Antibody Fv variants against an Actinomycetota single-stranded DNA-binding protein

The target is single-stranded DNA-binding protein from Actinomycetota: MSTINSVAISGNLVDNAVLRSTKNGTMVLNFTVAVTERVKGADGAFAERPSYIDCAVFGRRADALSRYLTKGTLAMVQGHLRQLTYTDRQGQRRSKVEVMVEEIDWRTRRQGDAATAA

The starting Fv, with heavy and light chains each numbered sequentially: VH: EVQLVQSGAEVKKPGESLKISCKGSGYDFELFEIGWVRQMPGKGLEWMGIINPGNSDTRYSPSFQGQVTISADKSITTAYLQWSSLKASDTAMYYCARTQGWDIPNWFALWGQGTLVTVSS VL: DIVMTQTPLSSPVTLGQPASISCRSSQSLDHYGLWDKLSWLQQRPGQPPRLLIYEASNRASGVPDRFSGSGAGTDFTLKISRVEAEDVGVYYCMQDKKYPYTFGGGTKVEIK

Folding the sequences together gives this model.
Amino acid sequence: MSTINSVAISGNLVDNAVLRSTKNGTMVLNFTVAVTERVKGADGAFAERPSYIDCAVFGRRADALSRYLTKGTLAMVQGHLRQLTYTDRQGQRRSKVEVMVEEIDWRTRRQGDAATAA
Amino acid sequence: EVQLVQSGAEVKKPGESLKISCKGSGYDFELFEIGWVRQMPGKGLEWMGIINPGNSDTRYSPSFQGQVTISADKSITTAYLQWSSLKASDTAMYYCARTQGWDIPNWFALWGQGTLVTVSS
Amino acid sequence: DIVMTQTPLSSPVTLGQPASISCRSSQSLDHYGLWDKLSWLQQRPGQPPRLLIYEASNRASGVPDRFSGSGAGTDFTLKISRVEAEDVGVYYCMQDKKYPYTFGGGTKVEIK
Repeated sequence: MSTINSVAISGNLVDNAVLRSTKNGTMVLNFTVAVTERVKGADGAFAERPSYIDCAVFGRRADALSRYLTKGTLAMVQGHLRQLTYTDRQGQRRSKVEVMVEEIDWRTRRQGDAATAA
Repeated sequence: EVQLVQSGAEVKKPGESLKISCKGSGYDFELFEIGWVRQMPGKGLEWMGIINPGNSDTRYSPSFQGQVTISADKSITTAYLQWSSLKASDTAMYYCARTQGWDIPNWFALWGQGTLVTVSS
Repeated sequence: DIVMTQTPLSSPVTLGQPASISCRSSQSLDHYGLWDKLSWLQQRPGQPPRLLIYEASNRASGVPDRFSGSGAGTDFTLKISRVEAEDVGVYYCMQDKKYPYTFGGGTKVEIK
């Protein structure tokens, strides 16, 4: 039986995506998306609270995407969660959860468009 | 522009206290770790320690544990390296560097310009 | 602590000729079977360090393709295919596999 594991998020990249090459030559593109939610505070006023969601793109498209996924890019991501288990720098077994990207779209802000709109 | 800007050179006497700074700008400061690196005159690089500004988690090289204090003030996007009592052997160039913030991808891609500390009697 | 051993200590080279720098770690730098946690830094005279290579073979942004990194596990190499005058300086390997992070002793590249 298949389980349900599906994520759809959008938000802005917190920094440039990082392109990595594994020992076997597989390209991996890592990036973090700031996903903002509105939460109601104790005083009844709404505040924005970001969640920082780590994403990975594998394969040849990782290389192709790397030049477009820059700091501030709006990314729209669909994929599934996966757990990575690792030994941290102190020798402790740790895990993290990241989005394994299946589908992605993006929009970048062109520098000149805003400056010359007037 | 993403950058790390360090405080200016210092000339001190043994036994004095000192706090030098590293200001990050152009990025979300609390999402990335800041490390400190010492370079003694004519010598190589030595990693001193690292701080996560988001939760103040700090790790020291054993050689520097108890010798310095690493801290950060995220409200002004600044990391600090501090001595309570300087020694002449603390004469060195001190660099701050930003990592990718995480255990897994953690190389030093961005470096400050350095702060020269001279300690002499 | 992971000890990083760099050779040679000094590498005088003729302009336009290649240079090769070796770094050996006392423990494997392998992570997940996917990456080696080894970086190469360049320090030009009077300047802060600059990242050249991360994870053994990945060239940092803005680094010319005459710089290449190779190796795995405990043995790593930085190559400069054609040395230019601006490449004069000291080169360091660094591991970020395990605290404390440690550097090699440095290799001075100079024009002879």

All structures and binding effects described here are computed, with outcomes resting on an interface score rather than on experiment.

1. Light Y32E ranks far better than the starting design and becomes the reference. In CDR-L1, the tyrosine lies along target L84, T85 and Y86 and hydrogen-bonds to the T85 backbone. Glutamate still touches Y86, bonds to the T87 backbone instead and adds a salt bridge to target R93, while heavy R59 gains a hydrogen bond to target Q90. Pairing with the arginine probably outweighs the lost ring contact.

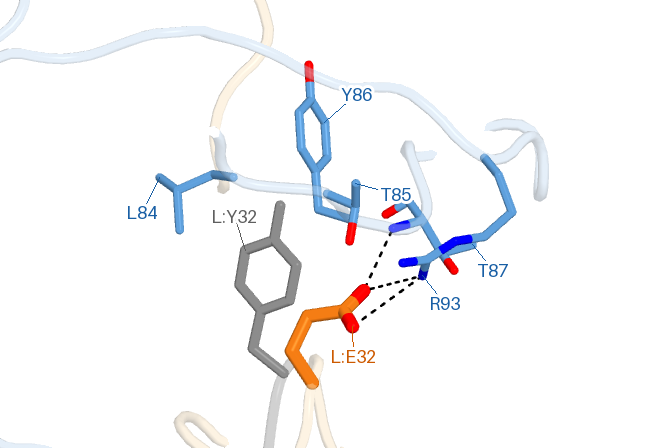
Light Y32E beside target T85, Y86, T87 and R93, with the old side chain gray, the new one orange and target residues blue. These views use one predicted model apiece and draw its polar contacts as dashes; the description keeps to bonds found in a majority of the models.

2. Light N58Y is predicted to impair binding severely. The CDR-L2 asparagine rests against target R20 and hydrogen-bonds to the backbone of S21. Tyrosine still engages S21 but gives up both original interactions, and new contacts elsewhere do not compensate. A short amide seems to fit this strand better than a bulky ring.

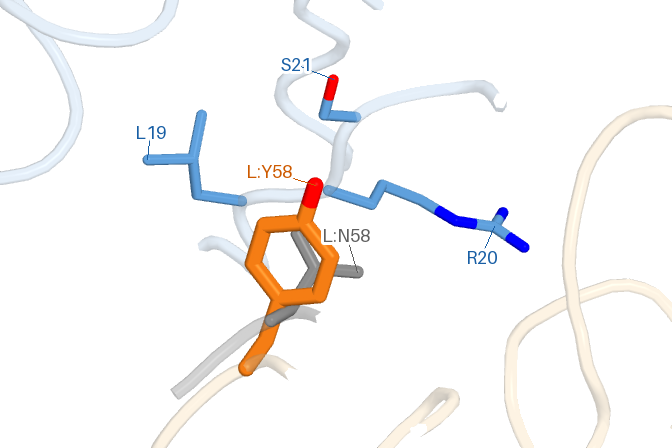
Light N58Y with target L19, R20 and S21.

3. Heavy P105R is far inferior by the score. The CDR-H3 proline only grazes target R20 and R89. Arginine reaches target R20 and N30 but brings its positive charge close to R20 and K96. Repulsion is a likely cause, and losing proline may also loosen the loop.

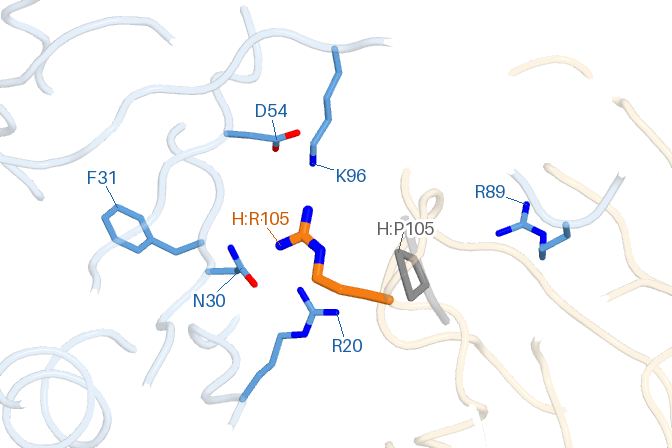
Heavy P105R with target R20, N30, R89 and K96.

4. Heavy F32R ranks far worse than the reference. This CDR-H1 position trades a ring lying against target D15 for a salt bridge to the same residue. Meanwhile, light E32 loses its contacts with target Y86 and T87, and heavy R59 its bond to target Q90. The new charge pair apparently cannot repay those losses.

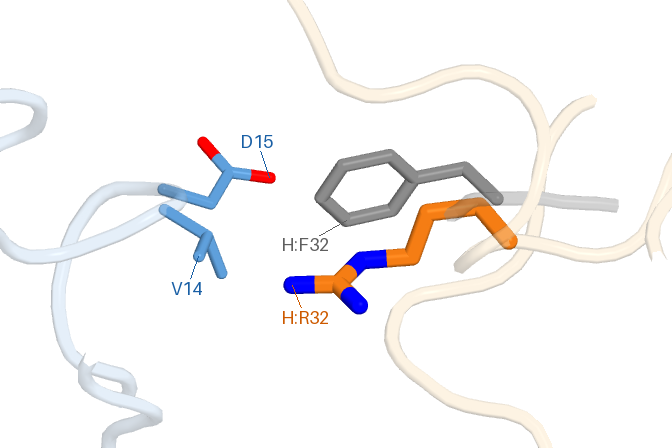
Heavy F32R with target V14 and D15.

5. Heavy E33Y is predicted to be tolerated, ranking about level, and is not kept. Although the glutamate pairs with target R89 in the starting design, it has no consistent contact in the reference, and tyrosine finds none either. That salt bridge appears dispensable.

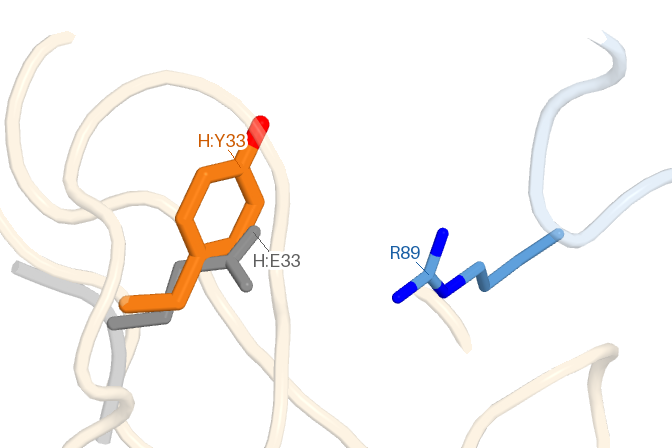
Heavy E33Y with target R89.

6. Together, heavy F32W/R98G are predicted to be highly damaging. Both original residues meet target D15, F32 through packing and R98, in CDR-H3, through a salt bridge. The variant cannot be placed reliably on the target, so its contacts are unknown. Removing the charge partner of D15 is a plausible cause, but the effects of the two mutations cannot be separated.

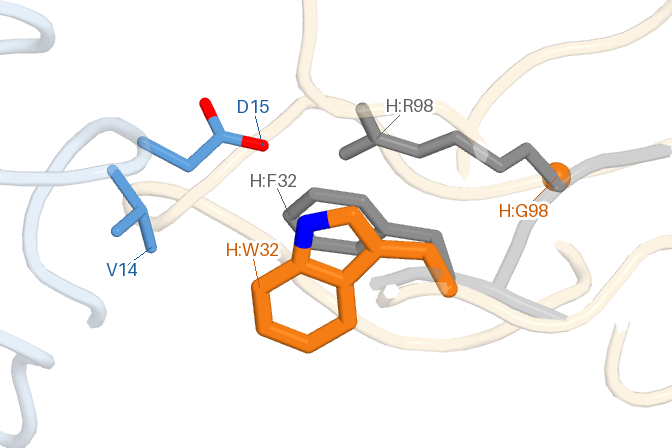
Heavy F32W/R98G, laid onto the earlier design's pose, with target V14 and D15.

7. Light K98D ranks worse. The CDR-L3 lysine sits against target R89 despite their like charges, whereas aspartate makes no lasting contact. Neighboring light Y99 loses its backbone bond to R89, and light E32 its contacts with target Y86 and T87. Gains elsewhere, including a salt bridge from heavy D103 to target R20, fall short. An opposite charge nearby does not guarantee a pairing.

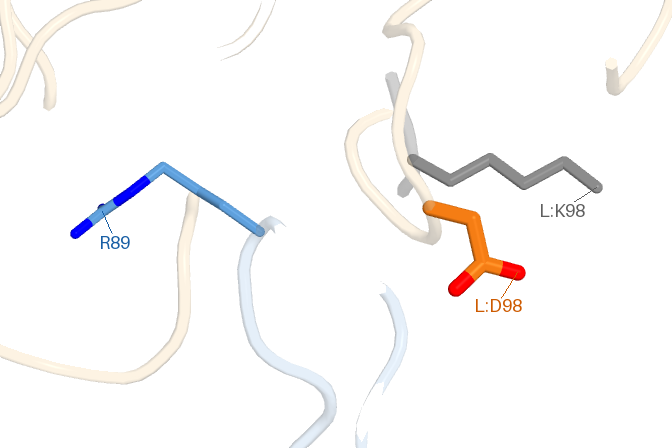
Light K98D with target R89.

8. Heavy F32N is inferior by the score. Asparagine only brushes target D15, against which phenylalanine packs, and heavy D103 ends up near the like-charged target E98. Taken with the arginine variant, this suggests that the ring's fit matters more here than a polar partner for D15.

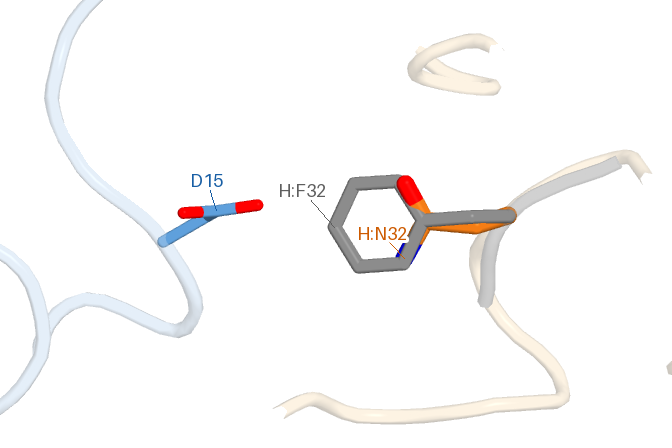
Heavy F32N with target D15.

9. Heavy D103Y is predicted to impair binding. The CDR-H3 aspartate hydrogen-bonds to target Y86 and, through its backbone, to R89. Tyrosine instead leans on target R20 and L84, while light E32 and K98 lose their packing against the target. The added bulk seems a poor exchange for the polar bonds.

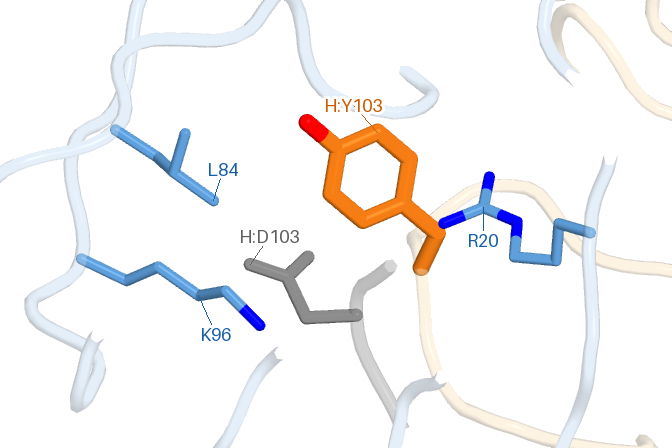
Heavy D103Y, with the old binder laid onto the new pose, near target R20, L84 and K96.

10. With light K98G, the design ranks worse. Glycine loses the contact with target R89, and nothing else changes at the interface. Since aspartate loses it too, the long lysine side chain probably supplies reach that neither replacement has.

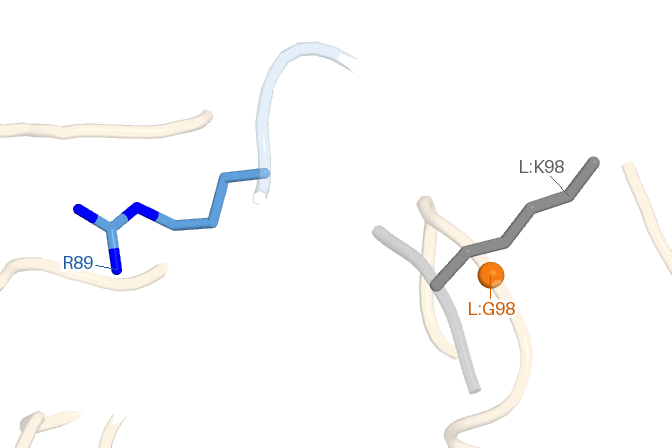
Light K98G with target R89.

11. Heavy D103G is far inferior by the score. Glycine keeps neither hydrogen bond, and three other contacts disappear: heavy R59 with target Q90, light E32 with target Y86, and light K98 with target R89. Both replacements at this position suggest that aspartate helps organize the surrounding interface, with glycine's flexibility perhaps adding to the cost.

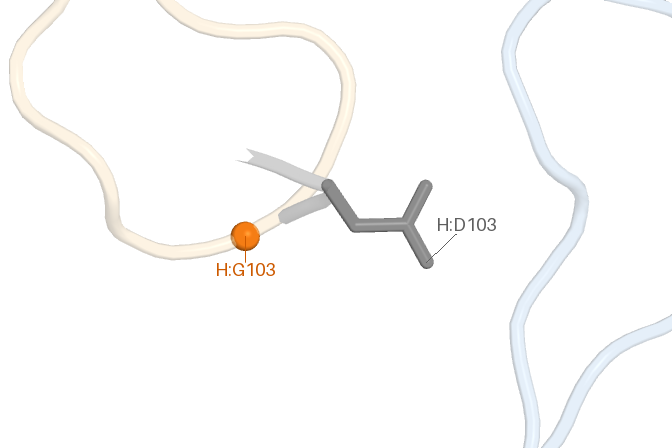
Heavy D103G, with the old binder laid onto the new pose and no target residue close enough to draw.

12. Heavy W102R/I104F is predicted to improve binding, and both mutations join light E32 in the reference. In CDR-H3, a tryptophan with no stable contact gives way to an arginine that touches target T32 and forms a salt bridge with D54. Position 104 shifts its packing from target K96 to Y86 and R89. Light N58 and K98 lose their contacts with target R20 and R89, respectively. Neither mutation is tested alone, so the gain belongs to the pair.

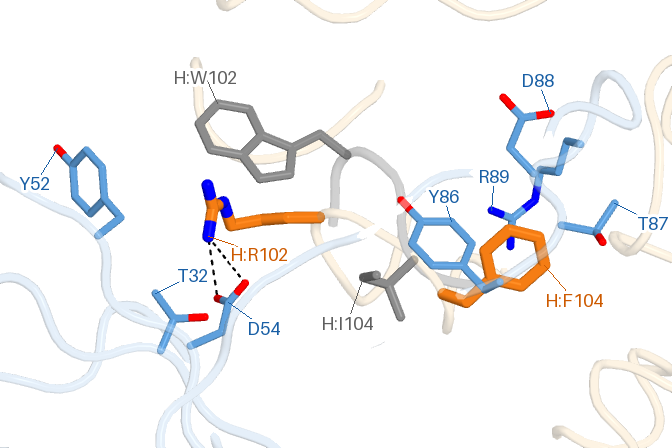
Heavy W102R/I104F with target T32, D54, Y86 and R89.

13. Heavy F104T leaves the ranking essentially unchanged, and phenylalanine stays. Threonine gives up the packing against target Y86 and R89 and only skims R20 and K96. However, light K98 regains target R89, and heavy D103 no longer sits near the like-charged target D54. These changes may offset the loss, or the ring may contribute little.

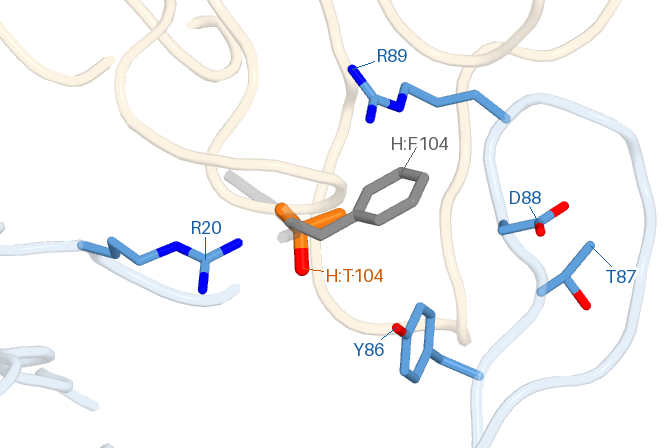
Heavy F104T with target R20, Y86 and R89.

14. Heavy R102N ranks on a par with the reference and is not carried forward. The contacts with target T32 and D54 give way to a bond from the asparagine's backbone to target R89. Heavy N106 also bonds to R89, heavy F104 moves from target Y86 to R20, and heavy D103 escapes target D54. The loop seems to have more than one comparable arrangement.

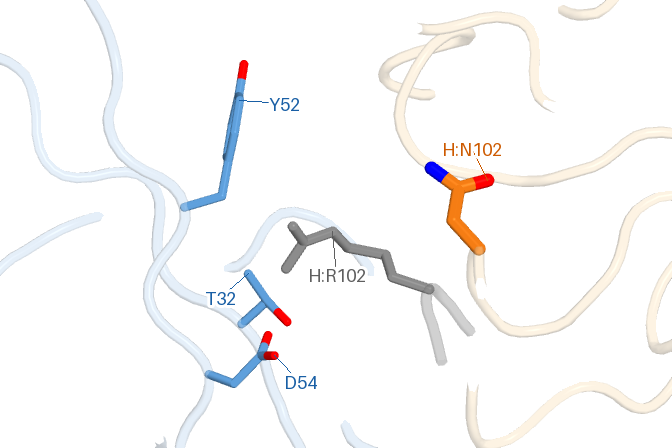
Heavy R102N with target T32, Y52 and D54.

15. Light W35F is predicted to be tolerated, with no clear gain, so tryptophan remains. Both CDR-L1 rings lie against target R20 and T22, and phenylalanine also touches S21. A smaller aromatic appears sufficient to cover this strand.

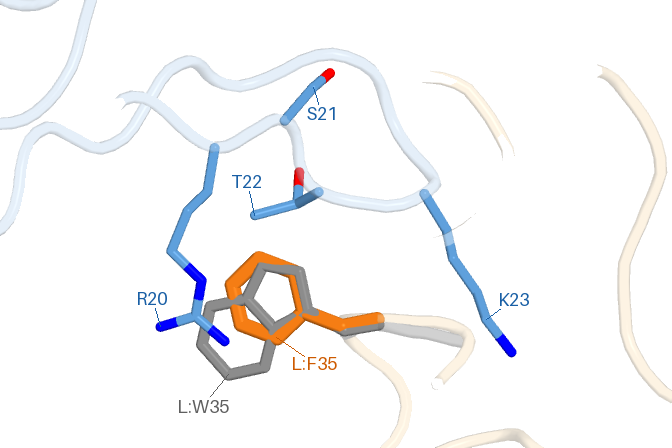
Light W35F with target R20, S21 and T22.

16. Heavy D28I is superior by the score and is kept. The CDR-H1 aspartate hardly reaches target Y52, whereas isoleucine packs against both V14 and Y52, a patch that heavy L31 also covers. A branched hydrocarbon probably suits this largely nonpolar surface better than a carboxylate, which is costly to remove from water.

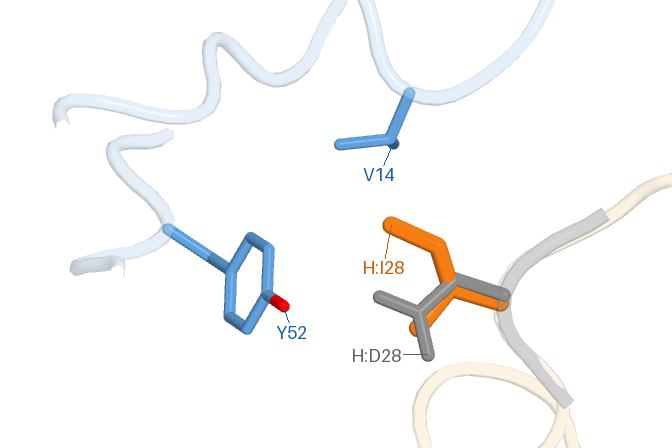
Heavy D28I with target V14 and Y52.

The best design combines light Y32E with heavy D28I/W102R/I104F, ranks far better than the start and has a confidently predicted interface: VH: EVQLVQSGAEVKKPGESLKISCKGSGYIFELFEIGWVRQMPGKGLEWMGIINPGNSDTRYSPSFQGQVTISADKSITTAYLQWSSLKASDTAMYYCARTQGRDFPNWFALWGQGTLVTVSS VL: DIVMTQTPLSSPVTLGQPASISCRSSQSLDHEGLWDKLSWLQQRPGQPPRLLIYEASNRASGVPDRFSGSGAGTDFTLKISRVEAEDVGVYYCMQDKKYPYTFGGGTKVEIK

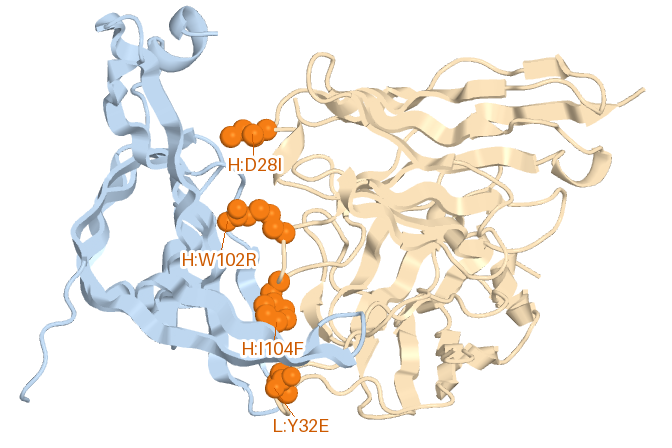
The final complex, with the target pale blue, the binder pale orange and side chains that differ from the start as orange spheres.

Against this target, the predictions favor acidic side chains placed to meet its basic ones. The clearest case is light E32 at target R93. Light D30 and D36 at target K23, and light E55 at target R20, follow the same pattern but are untested. Nonpolar residues suit target V14 and Y52, as heavy I28 shows, while target D15 is best met by the ring of heavy F32 alongside the charge of heavy R98.

The models also favor short hydrogen-bonding side chains at light N58 and heavy D103, and a long one at light K98, which joins light Y99 and Y101 around target R89. Heavy R102 and F104 help as a pair, though each tolerates a smaller polar replacement, and light 35 accepts either aromatic tried. The predictions argue against arginine at heavy 105 near target R20 and K96, tyrosine at light 58 or heavy 103, glycine at heavy 103 or light 98, and sacrificing existing packing at heavy 32 or light 98 for a prospective salt bridge.